Questions and answers on a minibinder for an NADPH-dependent FMN reductase-like protein

The target is an NADPH-dependent FMN reductase-like domain-containing protein.

Target sequence: MTKIAVILASTRPGRNGAPVAQWVYDHAKQRSDADYELIDIADYNLPHLDEAVPPSMGQYSQPHTQRWADKIASFDGFIFVTPEYNHSTSGALKNAIDFLYAEWNNKAAGFVSYGSAGGTRAVEHLQLVMGELQVADVRAQVALSLFTDFINFSEFAPAAHHSASLGVLFKQVVSWSNALENVRTGAAVDR

Starting minibinder sequence: MSIYDELTPEEQQLLRKYMRKVLDNANGAELDELERIQNPDDEIEFVLRRFDDDDDDDDVARAIREDENYEDYARLARRLRRLYDERNQ

Predicted structure:
Amino acid sequence: MTKIAVILASTRPGRNGAPVAQWVYDHAKQRSDADYELIDIADYNLPHLDEAVPPSMGQYSQPHTQRWADKIASFDGFIFVTPEYNHSTSGALKNAIDFLYAEWNNKAAGFVSYGSAGGTRAVEHLQLVMGELQVADVRAQVALSLFTDFINFSEFAPAAHHSASLGVLFKQVVSWSNALENVRTGAAVDR
Amino acid sequence: MSIYDELTPEEQQLLRKYMRKVLDNANGAELDELERIQNPDDEIEFVLRRFDDDDDDDDVARAIREDENYEDYARLARRLRRLYDERNQ
Repeated sequence: MTKIAVILASTRPGRNGAPVAQWVYDHAKQRSDADYELIDIADYNLPHLDEAVPPSMGQYSQPHTQRWADKIASFDGFIFVTPEYNHSTSGALKNAIDFLYAEWNNKAAGFVSYGSAGGTRAVEHLQLVMGELQVADVRAQVALSLFTDFINFSEFAPAAHHSASLGVLFKQVVSWSNALENVRTGAAVDR
Repeated sequence: MSIYDELTPEEQQLLRKYMRKVLDNANGAELDELERIQNPDDEIEFVLRRFDDDDDDDDVARAIREDENYEDYARLARRLRRLYDERNQ
């Protein structure tokens, strides 16, 4: 069964991302097209990148890196739930991404972003990062605005239309994750 | 208690409709400005500035003026002005 990670991509105390990621996961677990798991990057306690060898060489020396690598390797695709901080994604997410390379490769990704105006610039930056990681980022996305999808900038209350958009996002991420299975299994190398 | 909390549910919904219209018509520079708004009071200041700048001719301004709810938005702006002035003496 295809495994998809819903990644809570911020670590700030009181973060708006937690209720957003929970909302994504609550919808995901009603589906039968994949096994979905909610991943909070805060639980992995990653320090600032501390591997001396480039991640592309796959020679991880730190226990926290290996634990993170093993978890990411177990997924076929990702849904990143990301804030927009200072025009981009969170530093915590970028740091977590930078620890690994091969574990991201040949998988699909989609984005649920949030910010005052929807966090769409964070997604644009992450789409460039996905290209480097050989990840197929899908066209569908969900952009949640603090003006319209939160009460008083703090209480998550998404507009009803986002549920349909989220459904399209799930379908695309699963579809592309499945399409890339032959690439992940090395079909192009030995066949 | 924020100014937002002093609005009626109908006024809160009207503010959300206004901001949805703004978001749907904003260009890249306007989205950058909107992303800097991090609290309800700054949201209110943004709304008040837009109504104070009645001669704007950008896509947001046109979309708001053409909206069927324009008179309701203008009435909301006057109420927001009063509440804002009372709090910021």

Every structure here is a computed model, and every verdict on binding comes from a computed estimate of the interface, not from a measurement.

Round 1.
Q: Label the L34V variant as gain, loss, or neutral with respect to predicted binding.
A: Loss, and a large one by prediction. Binder L34 sits in helix 2, where it rests against the target's F147. With V34 the model no longer settles on a clear placement, so the new contacts cannot be read. Valine is also greasy but smaller, so it may fill the space beside that aromatic ring less well. The starting design remains the best design so far.

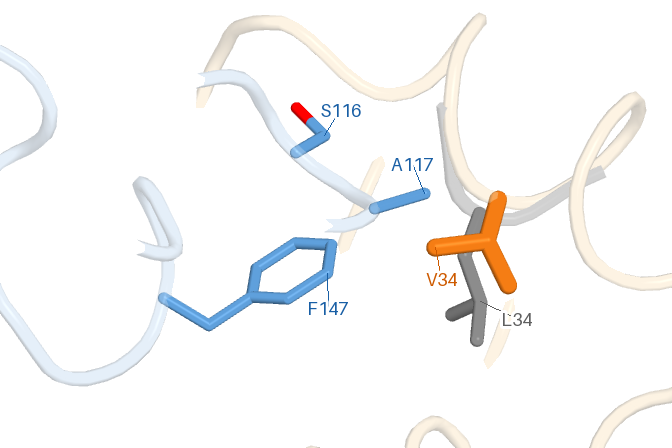
Close-up of L34V, with the old side chain in gray, the new one in orange and target residues S116, A117 and F147 in blue. These views use one predicted model apiece and draw its polar contacts as dashes; a bond that most other predictions lack is treated as absent in the text.

Round 2.
Q: Quick sanity check on M19V with E43I: predicted gain, loss, or wash?
A: Loss, again a large predicted one. Binder M19, in helix 1, packs against target F147; binder E43, in helix 3, lies against target F147 and F153. After the double replacement the model gives no trustworthy placement. Valine is shorter than methionine and may cover F147 less fully, but the two changes come together, so neither can be blamed alone. Both are dropped.

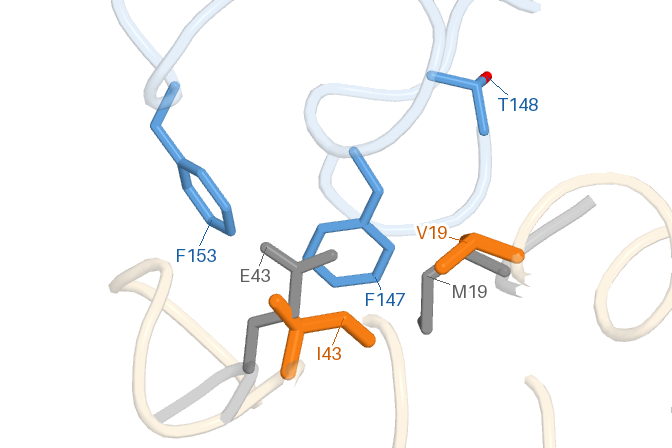
Close-up of M19V and E43I near target residues F147, T148 and F153.

Round 3.
Q: Does E43M leave predicted binding unchanged?
A: No, binding goes up by a clear margin in the prediction. Binder position 43, in helix 3, touches target F147 and F153 both before and after, so the partners stay the same and the chemistry changes. A likely reason is that methionine, uncharged and greasy, suits two aromatic rings better than a charged glutamate does. E43M is kept, and the design carrying it becomes the best design so far.

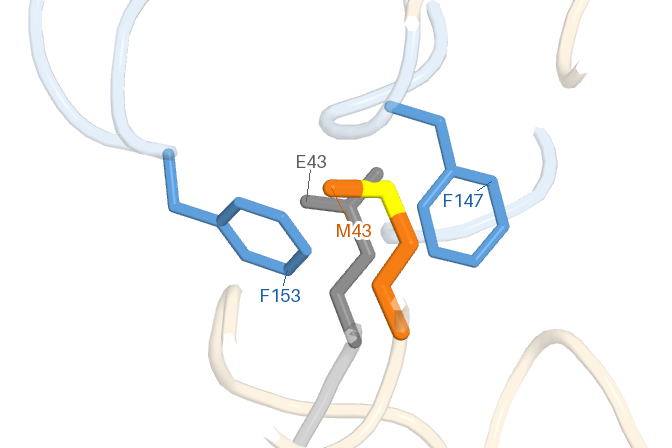
Close-up of E43M beside target residues F147 and F153.

Round 4.
Q: Label the D24A, N39T variant as gain, loss, or neutral with respect to predicted binding.
A: Neutral; the prediction hardly moves. Binder D24, in helix 1, has no lasting contact with the target, and neither does A24. Binder N39, in a loop, only grazes target F153, and T39 does the same. Elsewhere, binder I37 gains contact with F153, while binder R20 loses its hydrogen bond to target T148 and its salt bridge with target D149. Perhaps these shifts offset each other. Neither replacement is carried forward.

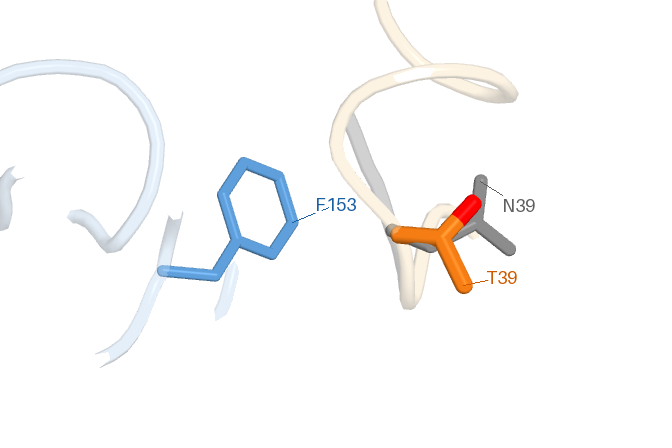
Close-up of N39T near target residue F153.

Round 5.
Q: Quick sanity check on L23W: predicted gain, loss, or wash?
A: Loss, and a large one in the prediction. Binder L23, in helix 1, packs on target A117 and F147. W23 reaches a different set: it leaves F147, packs on target A117, G118, A143 and S145, and hydrogen-bonds to the backbone of A117. Binder R20 also loses T148 and D149, though round 4 shows the same loss without a penalty. The likelier problem is tryptophan's bulk, which may not fit where leucine does. L23 stays.

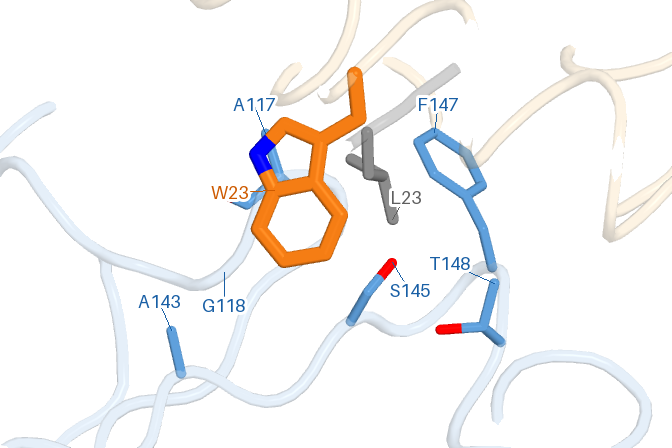
Close-up of L23W among target residues A117, G118, A143, S145, F147 and T148.

Round 6.
Q: Does the pair D5E and L23F leave predicted binding unchanged?
A: No, binding goes down, and the predicted drop is large. Binder D5, in a loop near the start of the chain, makes only glancing contact with target N152, while binder L23 packs on target A117 and F147. The model finds no reliable arrangement for the pair. Phenylalanine, like the tryptophan of round 5, is bulkier than leucine, which may be the trouble, but this round cannot separate it from D5E. Neither is kept.

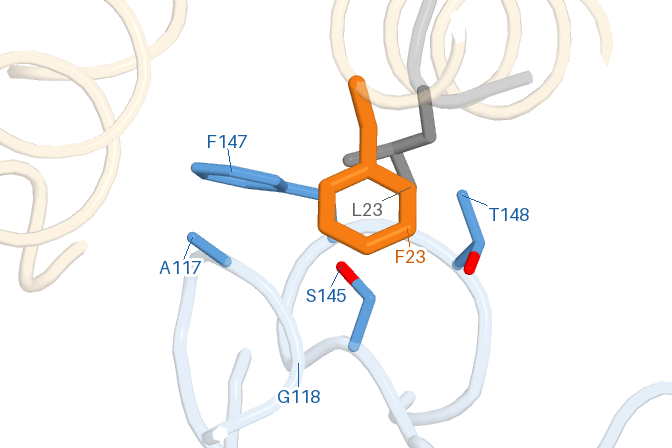
Close-up of L23F near target residues A117, G118, S145, F147 and T148.

Round 7.
Q: Label the R20M, E35Y variant as gain, loss, or neutral with respect to predicted binding.
A: Loss, a large one as modelled. Binder R20, in helix 1, bonds to target T148 and pairs with target D149. Binder E35, in helix 2, uses its side chain to hydrogen-bond to the backbone of target S116, A117, G118 and G119, despite sitting near the like-charged target E84. No dependable pose emerges afterwards. Methionine cannot form R20's salt bridge, and tyrosine lacks glutamate's charge; either could matter. Both original residues remain.

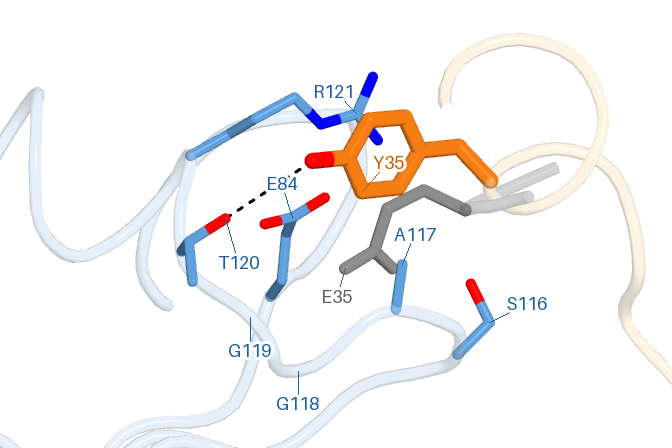
Close-up of E35Y near target residues E84, S116, A117, G118, G119, T120 and R121.

Round 8.
Q: Quick sanity check on D72E: predicted gain, loss, or wash?
A: Wash; the prediction stays about level. Binder D72 is in helix 5 and has no steady contact with the target, and E72 has none either. The replacement keeps the negative charge and adds a little length, away from the interface, so little change is unsurprising. It is not carried forward.

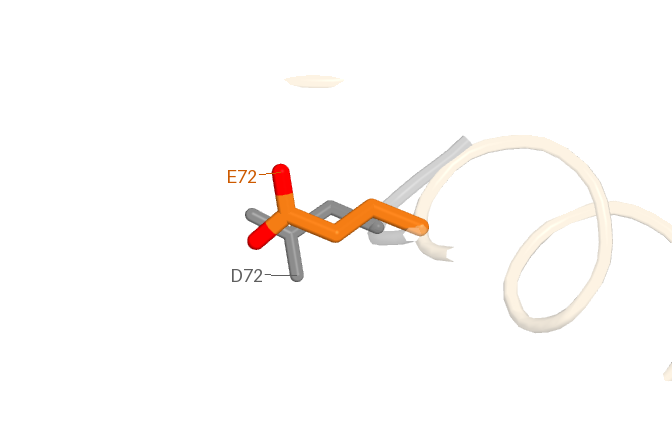
Close-up of D72E, with no target residue near enough to be drawn.

Round 9.
Q: Does I37Y leave predicted binding unchanged?
A: No, binding goes down, by a large predicted amount. Binder position 37, in a loop, keeps its backbone hydrogen bond to target S116 and its packing on target F147. Around it, binder D32 gains packing on target R121 and binder M43 loses target F153. These modest shifts do not fully explain so large a drop. Tyrosine's greater size and its polar hydroxyl may suit the spot less than isoleucine. I37 stays.

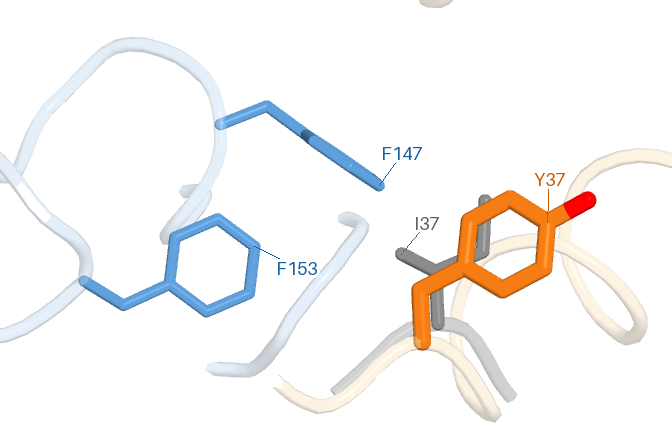
Close-up of I37Y beside target residues F147 and F153.

Round 10.
Q: Label the Y4H, E35W variant as gain, loss, or neutral with respect to predicted binding.
A: Loss, and the predicted fall is large. Binder Y4, in the opening loop, packs on target N152, and binder E35 holds the backbone of target S116 through G119. The model cannot place the double variant with confidence. Tryptophan has no negative charge and is far bulkier than glutamate, so it may be unable to replace those bonds, though Y4H could also contribute. The best design so far is unchanged.

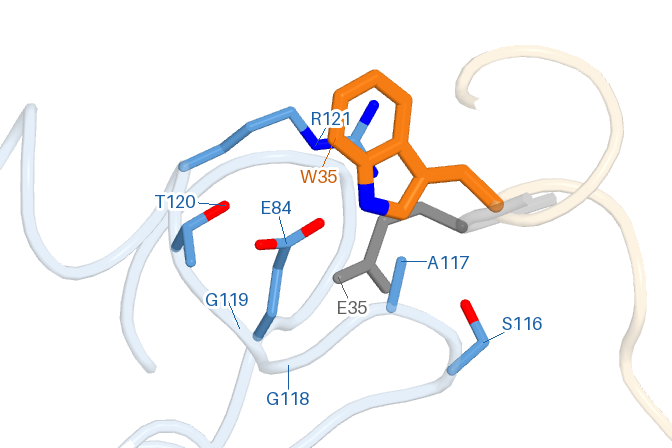
Close-up of E35W near target residues E84, S116, A117, G118, G119, T120 and R121.

Round 11.
Q: Quick sanity check on M19F with E35K: predicted gain, loss, or wash?
A: Loss, a large one by prediction. Binder M19 packs on target F147, and binder E35 bonds to the target backbone from S116 to G119 and packs on target R121. No clear placement survives. Lysine would ease the clash of charge with target E84, but it sets a positive charge near R121, which may cost more. M19F is tested only alongside it here, so the blame stays shared. Both are set aside.

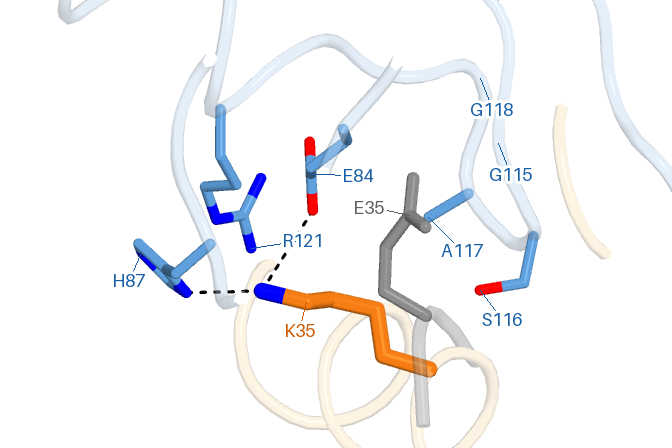
Close-up of E35K near target residues E84, H87, G115, S116, A117, G118 and R121.

Round 12.
Q: Does L34H leave predicted binding unchanged?
A: No, binding goes down, and steeply, in the prediction. Binder L34 in helix 2 packs on target F147, and with H34 the model loses its grip on how the two proteins meet. Histidine is more polar than leucine, which probably suits a greasy contact poorly. As in round 1, replacing this leucine alone is enough for a large predicted loss. L34 stays.

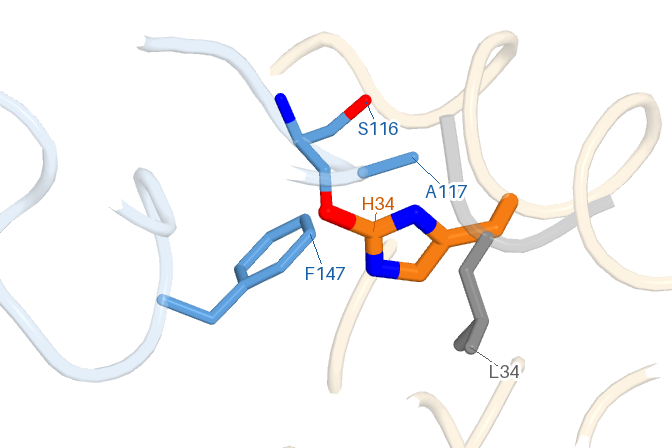
Close-up of L34H near target residues S116, A117 and F147.

Round 13.
Q: Label the D32E, L34F variant as gain, loss, or neutral with respect to predicted binding.
A: Loss, once more large in the prediction. Binder D32, in helix 2, forms a salt bridge with target R121, and L34 packs on target F147. The variant has no pose worth reading. D32E keeps the charge but lengthens the side chain, while L34F stays greasy but adds a bulky ring. That size may be hard to fit, yet the pair cannot be untangled. Neither is adopted.

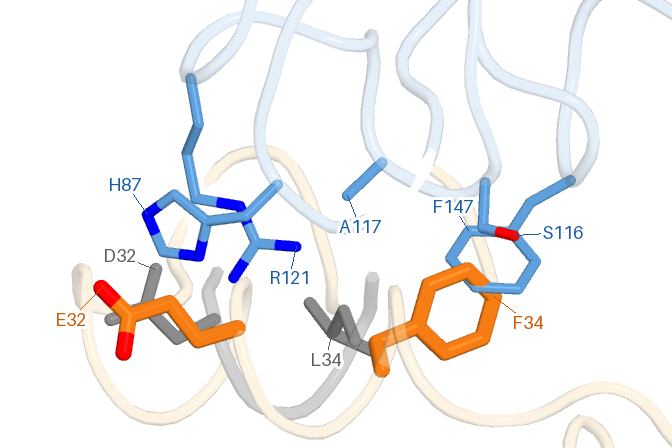
Close-up of L34F and D32E, laid onto the earlier design's pose, near target residues H87, S116, A117, R121 and F147.

Round 14.
Q: Quick sanity check on Y4N with I37W: predicted gain, loss, or wash?
A: Loss, with a large predicted drop. Binder Y4 packs on target N152, and binder I37 packs on target F147 while its backbone bonds to S116. The model offers no firm placement afterwards. Y4N gives up an aromatic ring and I37W adds a large one; either change of size could hurt, and this round cannot say which does. Both originals are retained.

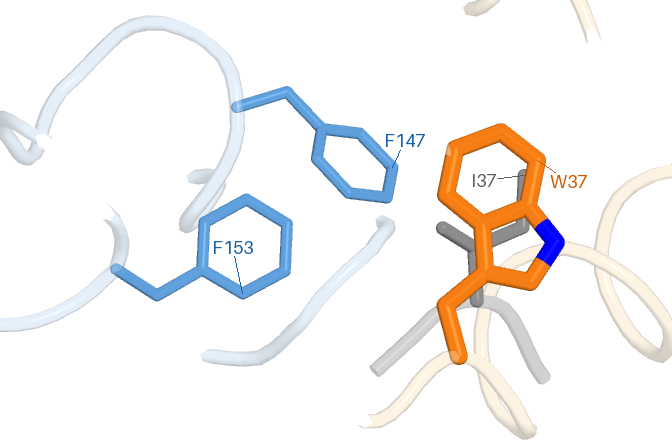
Close-up of I37W near target residues F147 and F153.

Round 15.
Q: Does the pair D5L and M19Y leave predicted binding unchanged?
A: No, binding goes down, by a large predicted margin, even though contacts are added. Y19 packs on target S145, F147 and T148 and hydrogen-bonds to S145 and to the backbone of S116. L5 still only brushes N152. Meanwhile binder Y4 swaps N152 for F147, and binder R20 loses T148. More contacts do not mean better predicted binding; tyrosine's bulk may force the neighbors to shift. Neither is kept.

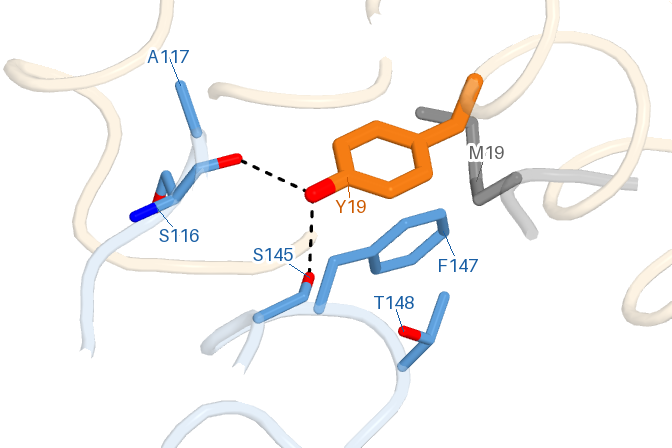
Close-up of M19Y near target residues S116, A117, S145, F147 and T148.

Round 16.
Q: Label the E35N, D52E variant as gain, loss, or neutral with respect to predicted binding.
A: Loss, again large as computed. Binder E35 bonds to the target backbone at S116 through G119, while binder D52, in helix 3, has no steady target contact. The model commits to no placement for the variant. Asparagine can still hydrogen-bond, but it is shorter and uncharged, so it may not hold that stretch as glutamate does. D52E is a milder change, though not cleared. The best design so far stands.

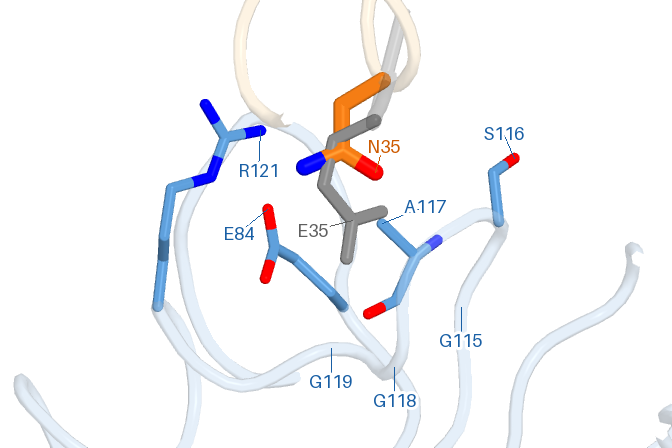
Close-up of E35N, laid onto the earlier design's pose, near target residues E84, G115, S116, A117, G118, G119 and R121.

Round 17.
Q: Quick sanity check on S2N with D5E: predicted gain, loss, or wash?
A: Gain, a clear one in the prediction. Both binder positions lie in the opening loop. S2 has no steady target contact, while N2 hydrogen-bonds to target N152. D5 only skims N152, while E5 hydrogen-bonds to it and packs on it. Longer polar side chains probably reach this polar residue better. The two arrive together, so the credit is shared. Both are kept alongside E43M in the new best design so far.

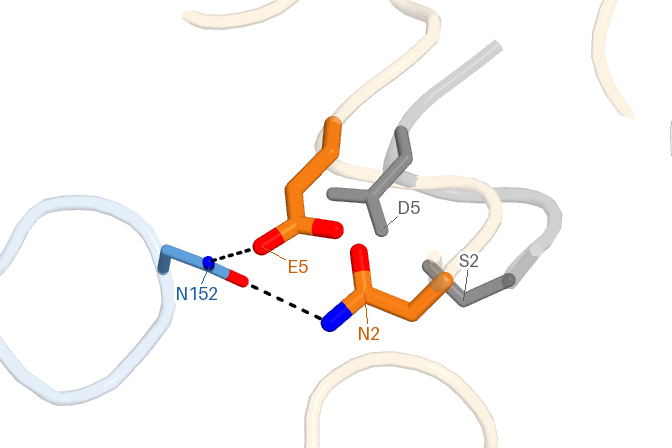
Close-up of D5E and S2N at target residue N152.

Round 18.
Q: Does L48I leave predicted binding unchanged?
A: No, binding goes down, and the predicted fall is large. Binder L48, in helix 3, has no steady contact with the target, so the interface does not explain the result. One possibility is that isoleucine, with the same greasy character but a different shape, disturbs the binder's own packing. The replacement is dropped.

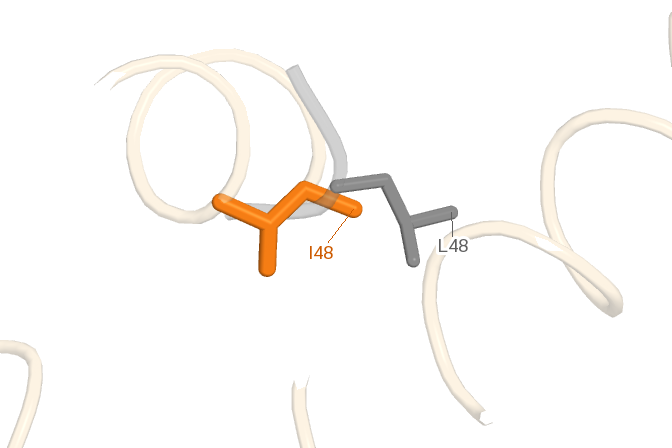
Close-up of L48I, with no target residue near enough to be drawn.

The best design overall is the one from round 17, carrying S2N, D5E and E43M. It is predicted to bind far better than the starting design.

Final minibinder sequence: MNIYEELTPEEQQLLRKYMRKVLDNANGAELDELERIQNPDDMIEFVLRRFDDDDDDDDVARAIREDENYEDYARLARRLRRLYDERNQ

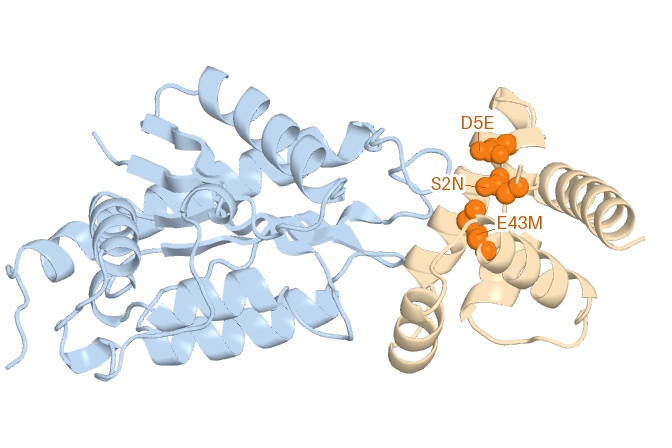
The whole final complex, with the target in pale blue, the binder in pale orange and the side chains that differ from the start as orange spheres.

Q: What does this target want from a binder?
A: The predictions favor a greasy surface against target F147 and F153, built from binder M19, L23, L34, I37 and M43. Leucine is favored at 34, where valine and histidine each fail alone, and at 23, where tryptophan does. Isoleucine is favored over tyrosine at 37. Methionine beats glutamate at 43, and seems the safer choice at 19, where every alternative is tested only in company. Beside this patch, the predictions favor glutamate at 35, facing the target backbone from S116 to G119; tyrosine, tryptophan, lysine and asparagine all fare badly there, though always with a second change. At target N152, asparagine at 2 and glutamate at 5 help as a pair. Keeping D32 near target R121 and Y4 near N152 looks prudent, but neither is tested alone. What to avoid is extra bulk in the greasy patch, contacts added for their own sake, and the assumption that a residue away from the target, such as L48, is free to change.